The site on this Enterococcus YwqH-like family protein posed a problem of mixed chemistry: a long, mostly helical surface where nonpolar side chains lie among lysines and acids. A binder had to cover the greasy parts without leaving charged groups buried and unpaired.

Target sequence: MVELGMAEERAKAAKDAAKAQQRAVIVSQLNMTRASLTTLSIKKIELEEKIQKITTALTNIESAKSDFDTGKTSLDDVTIEAESWKGQNATKANTELGQMKTSVQSIGTKIGDAIDTIQDDKTRLERDLERLEAEIAAKNGQVTNLIAQLNSL

The starting design was a 90-residue minibinder with two helices facing the site: DDDDDWEDRIKDQLKDIVREARYALKKYPDIMLRQVENDGDDDDEDDDEKKKKKKKKLVRKIRDVALEAADKMVKAVDDDDDDDDDDDDD

Folding the sequences together gives this model.
């Protein structure tokens, strides 16, 4: 009888020690998860700032391309009419005008290609932000789970 | 820093494009103006000087229109901010 009571008290003490150790492990995991969340939150702010910068740059470049295209259209409308200027030098001037128009068209295309590249970079950064937000959500779920484990001890 | 490569790459690419634009928009009108100056084989006097003036004005207008468009592109790439606005007034 007394020996059974002593064994029962030792078993209770062992259970209490195991719960205390289990609680310490969960608190350690919670602290590590919260530290990771702090790091990820900083990265999210930095990524959001990059996306804002690229969005502003894209808006400005698109506006500048529109102005360039207006100038290109004005240039395309210019002609050297035969009644105004004839001869060998007029032929050479018309050749140079044509080459200038071709160069302006090529430059406009290159600006368009640069805009497309910037758009692709923006899309990639937006996908990176989505992935980062998913990771943050998963870490928050881990915190919730760890708190629930603590409460069930 | 790996994260800032897009900004520098894009800025350099656009600067190269603007540089190419300014070169072409100067080169071809300068050649065309030389063709106007070389167009002196004609023996007519007063009408030729008026016609030459009109040709020069046309070429200069072409240059000015295209250069203004290219200059707007330069402004979009370069910040023309007032760095002097950052000084602390006493």

Nothing was measured in the lab; the structures were predicted, and each effect was judged from the modelled interface. Every trial edited the best design so far, called the baseline. Edits always name binder residues.

## Trial 1: M73L

M73L was computed to be favorable and became the baseline. In helix 2, methionine had touched the target's A64 and I111, whereas leucine kept only I111. Elsewhere, the binder's D3 gained a salt bridge to the target's R124, though binder R9 also came near that like charge. The less flexible leucine may have suited this nonpolar spot, but the contacts did not clearly explain the gain.

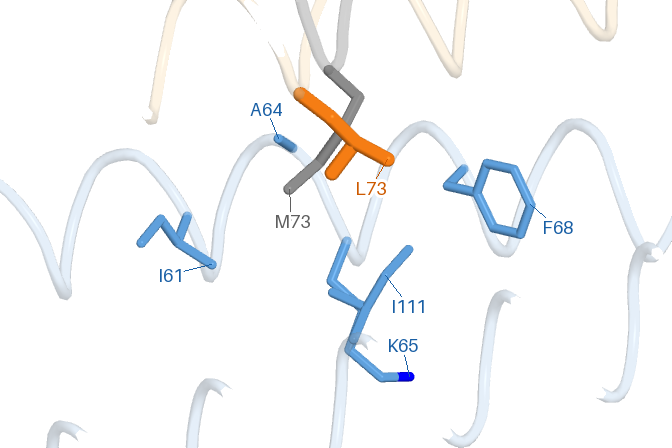
M73L near target I61, A64, F68 and I111, with the old side chain gray, the new one orange and target residues blue. Each close-up shows one of several predicted models, with close polar atoms joined by dashes; some don't hold up in repeat predictions, and the text doesn't count them.

## Trial 2: E7D+M32V+N38Y+L73V

Together, E7D+M32V+N38Y+L73V were computed to be strongly unfavorable and were discarded. In helix 1, E7 had grazed the target's K53, M32 had rested against E96 and L97, and N38 had made a backbone hydrogen bond to N89. L73 had met the target's I111. The variant could not be placed reliably, so its new contacts were unknown. Shortening three side chains while enlarging a fourth may have spoiled the fit, but no single edit could be blamed.

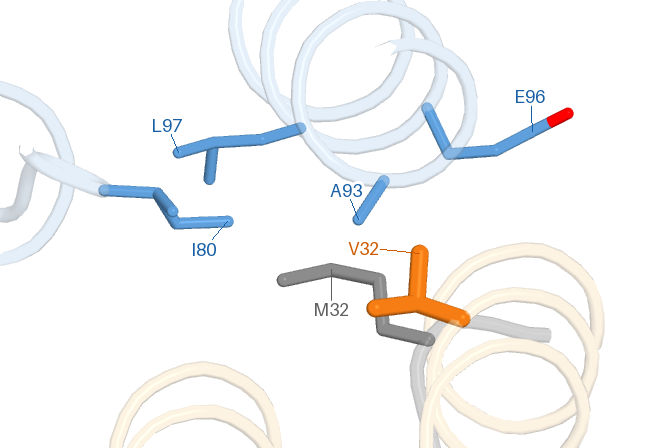
M32V beside target I80, A93, E96 and L97.

## Trial 3: K51A

K51A was computed to be neutral, and the baseline stood. Neither lysine nor alanine at this helix 2 position made lasting contact with the target, which probably explained why the charge was dispensable.

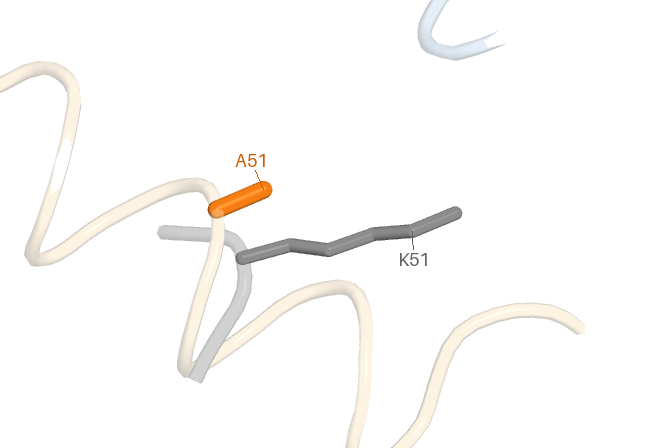
K51A, with the old binder laid onto the new pose and no target residue close enough to draw.

## Trial 4: D39E

The computed effect of D39E was neutral, so it was not kept. In the loop after helix 1, either acid hydrogen-bonded to the target's W85 and lay against W85 and N89. The extra methylene was apparently tolerated, although a few distant contacts lapsed.

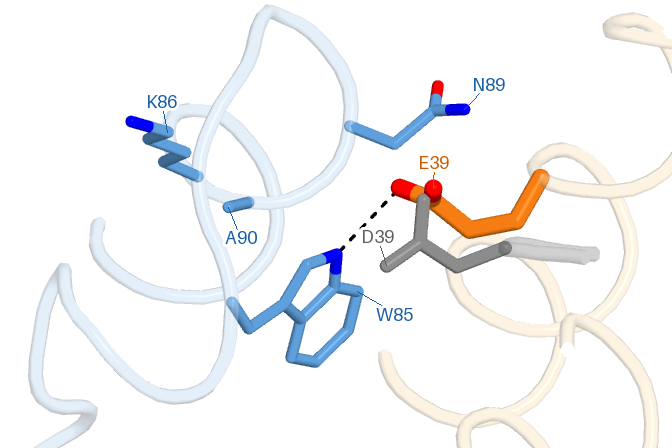
D39E with target W85, K86, N89 and A90.

## Trial 5: Q35L

Q35L was computed to be favorable and joined the baseline. Near the end of helix 1, glutamine had nestled among the target's W85, N89, K92 and A93. Leucine retained all four and added a backbone hydrogen bond to N89. Its side chain cannot form such bonds, so it may have seated the helix better. An indole ring, an alanine methyl and a lysine stem would also plausibly prefer a hydrocarbon neighbor to an amide.

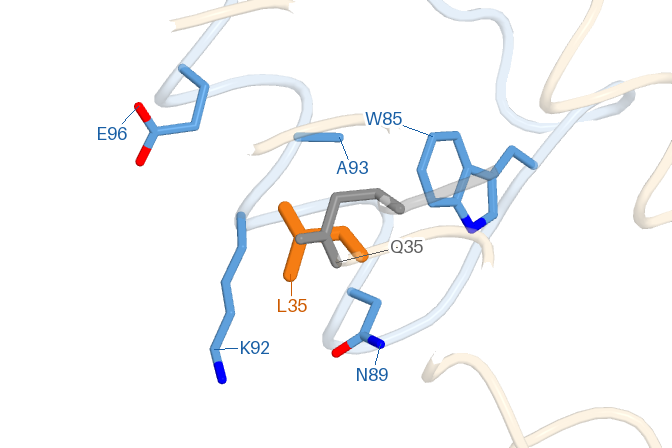
Q35L among target W85, N89, K92, A93 and E96.

## Trial 6: D1E

With D1E the result was computed to be neutral, and the edit was left behind. It exchanged one acid for another at the binder's N-terminus, where neither engaged the target consistently.

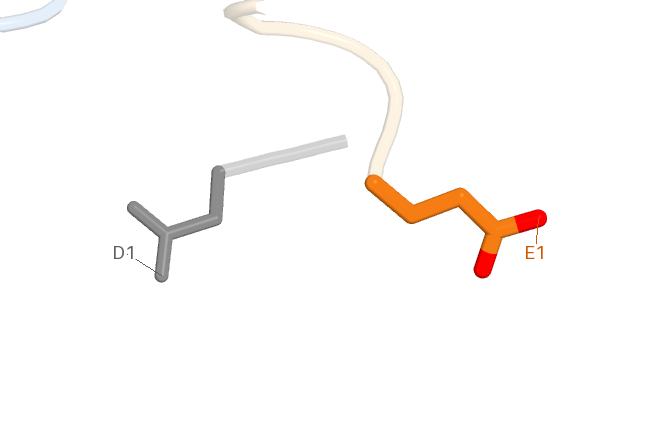
D1E, with the old binder superposed on the new pose and no target residue within drawing range.

## Trial 7: D4Y+I17K+V59I+K72R

D4Y+I17K+V59I+K72R was computed to be strongly unfavorable and was dropped. Midway along helix 1, I17 had lain against the target's K110 and I111; lysine kept only K110. Trading a nonpolar contact for a positive charge beside another was a plausible cause, though it was not tested alone. D4Y and V59I gave up faint contacts with the target's K50 and W85, respectively. K72R added a salt bridge to the target's D67, but the bridges from binder E7 to target K53 and from binder R9 to target D121 disappeared.

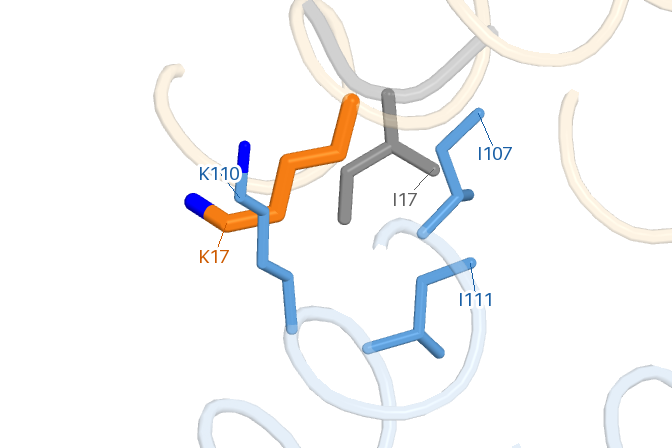
I17K facing target I107, K110 and I111.

## Trial 8: Q13Y+A24N+Y28R+L35G

The combination Q13Y+A24N+Y28R+L35G, all in helix 1, was computed to be unfavorable, leaving the baseline unchanged. Q13Y left the target's A114 and only brushed K110, while A24N lost light contact with M100 and S103. Y28R preserved contact with the target's E96, Q99 and M100, adding a salt bridge to E96 and a hydrogen bond to Q99. L35G reduced leucine's snug fit to a glancing touch on the target's W85 and N89. Removing that side chain, with a residue that also destabilizes helices, may have outweighed the new polar bonds, but the four effects could not be separated.

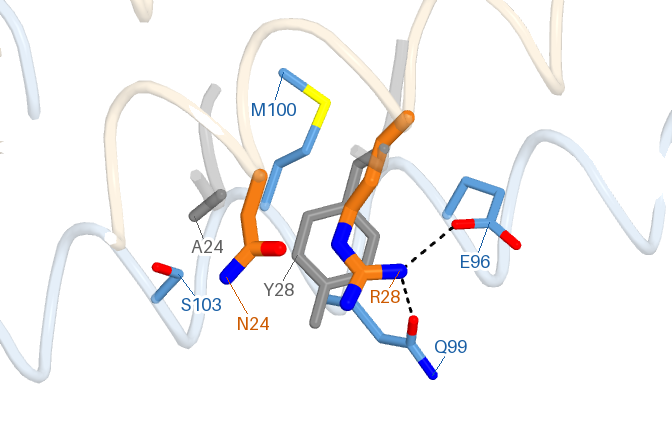
Y28R and A24N opposite target E96, Q99, M100 and S103.

## Trial 9: L35N

On its own, L35N was computed to be unfavorable and was not adopted. Asparagine still touched the target's W85 but lost N89, K92, A93 and the backbone hydrogen bond. It is close to leucine in size, yet polar. Since glutamine had reached all four neighbors and still fared worse than leucine, the position seemed to reward nonpolar character as well as coverage.

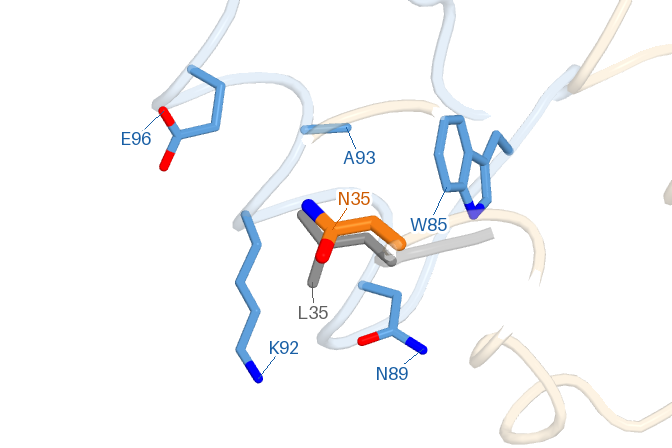
L35N next to target W85, N89, K92, A93 and E96.

## Trial 10: K54D+V65M+A69I+A76V

K54D+V65M+A69I+A76V, all in helix 2, was computed to be favorable and formed the new baseline. Position 54 stayed clear of the target with either charge. V65M kept the target's S74 and L75 and extended to V78. A69I kept the target's F68 and G71 and added L75, while A76V exchanged a marginal contact with A64 for a firmer one with I61. The binder's L73 also reached target F68, and binder K75 formed a salt bridge with target D67.

Larger nonpolar side chains probably filled space left open along this hydrophobic strip, where the target's small G71 offered room. The credit belonged to the set, since no edit was isolated.

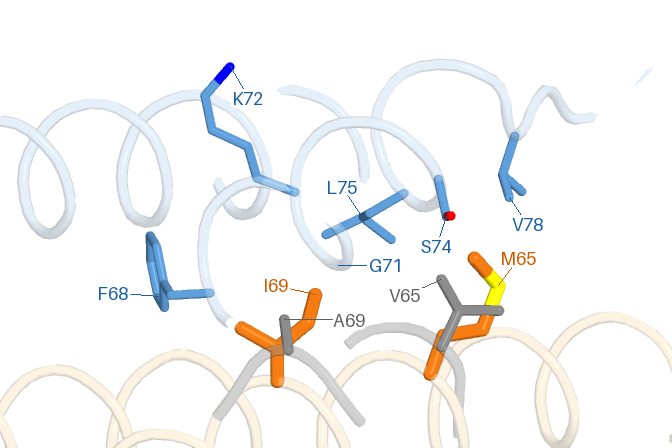
A69I and V65M along target F68, G71, K72, S74, L75 and V78.

## Trial 11: I31R

I31R was computed to be neutral and was not carried forward. In helix 1, isoleucine had leaned on the target's E96; arginine did likewise and added a salt bridge. The pairing may merely have repaid the cost of pulling both charges from water. Farther away, binder I10 lost contact with target T117.

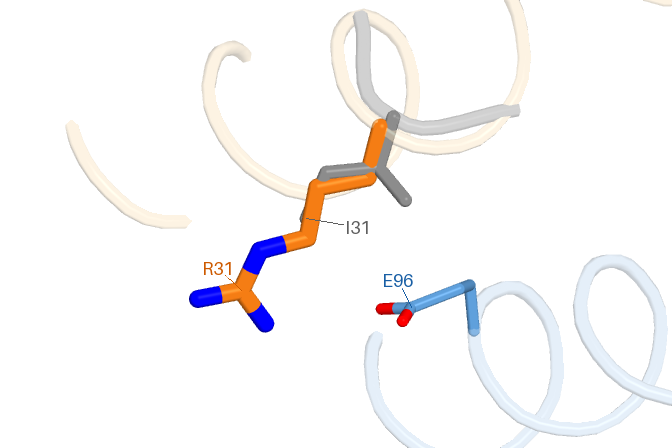
I31R beside target E96.

## Trial 12: M32L

For M32L, the computed outcome was neutral, and methionine stayed. It had spanned the target's A93, E96 and L97 from helix 1, whereas leucine reached only A93. Meanwhile, the target's M100 lost contact with binder L25 and gained it with binder I62. Nonpolar packing may simply have been redistributed.

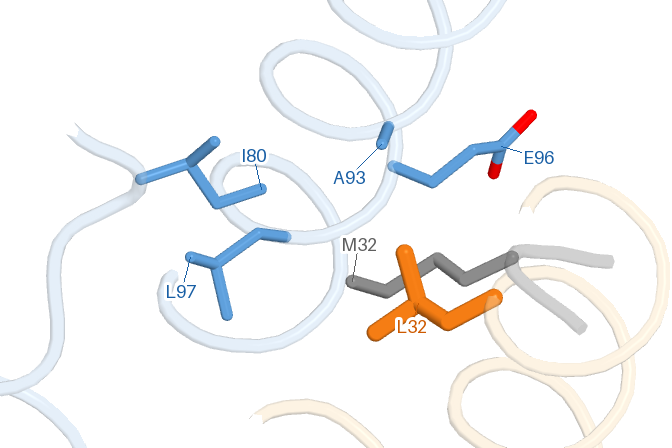
M32L near target I80, A93, E96 and L97.

## Trial 13: D47P

D47P was computed to be neutral and was set aside. The residue sat in the loop between the binder's helices, with no persistent target contact before or after. That loop apparently accepted proline's backbone restraint.

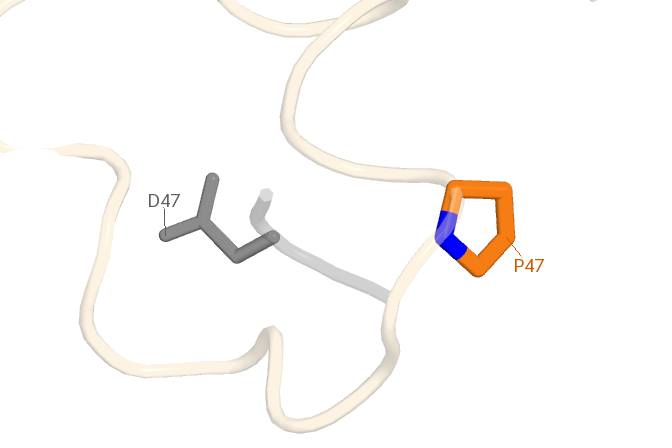
D47P, with the old binder overlaid on the new pose and no target residue near enough to show.

## Trial 14: D4E

The edit D4E was computed to be neutral, so aspartate remained. At the start of helix 1, it had formed a salt bridge with the target's K50, while glutamate found no stable partner. Binder W6 also lost contact with target K53 and A57. These interactions near the end of the interface seemed to contribute little.

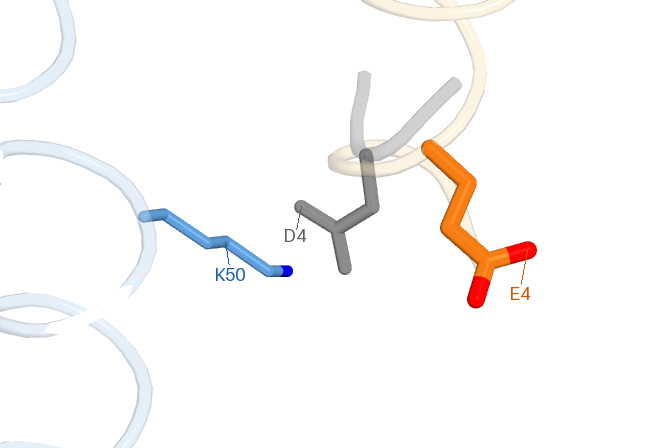
D4E near target K50.

## Trial 15: D46K

Reversing a loop charge with D46K was computed to be neutral, and the baseline held. Neither side chain settled against the target, so the reversal probably had little to act on.

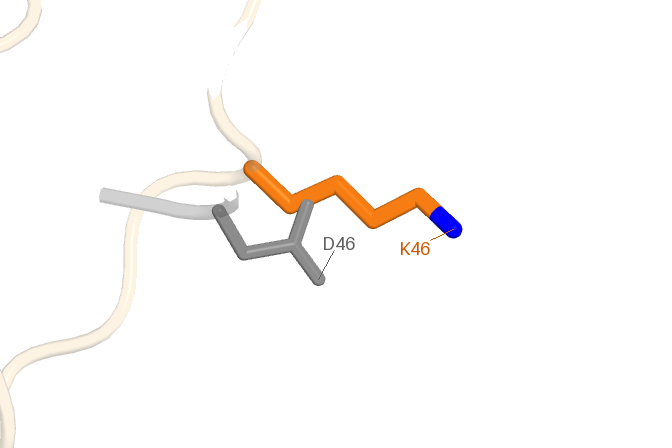
D46K, with no target residue close enough to draw.

## The final design

The best design came from trial 10 and carried Q35L+K54D+V65M+A69I+M73L+A76V. It was computed to be far more favorable than the start, with a confidently predicted interface.

Final sequence: DDDDDWEDRIKDQLKDIVREARYALKKYPDIMLRLVENDGDDDDEDDDEKKKKDKKKLVRKIRDMALEIADKLVKVVDDDDDDDDDDDDD

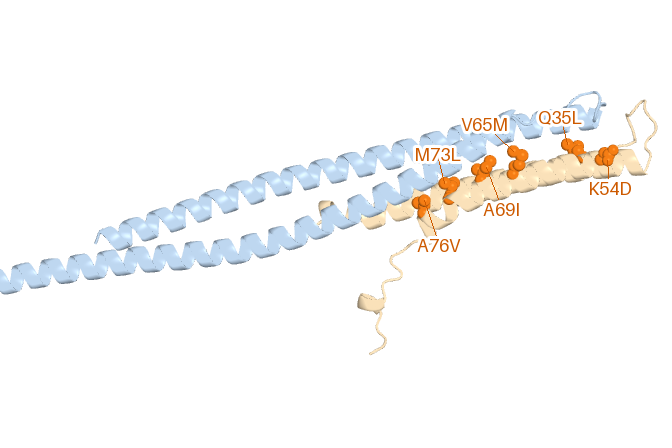
The whole final complex, with the target pale blue, the binder pale orange and side chains that differ from the start as orange spheres.

## What this target wants

The predictions favored a long nonpolar seam from both helices. On helix 1, binder I10, L14, I17, A21, L25 and M32 covered the target's I118, I61, I111, I107, M100 and L97, respectively, though most were never varied. The clearest preference was leucine at position 35, against the target's W85, N89, K92 and A93. On helix 2, the predictions favored leucine at 73 near the target's I111 and, as a group, larger hydrophobic residues at 65, 69 and 76 along the target's I61, F68, L75 and V78.

Salt bridges bordered this seam, including binder R9 to target D121 and binder E20 to target K110, but adding one at position 31 brought no predicted gain. Single edits away from the target were neutral. The predictions argued against amides at position 35 and, less certainly because those edits came in groups, against glycine there, lysine at 17, or shortening several interface side chains at once.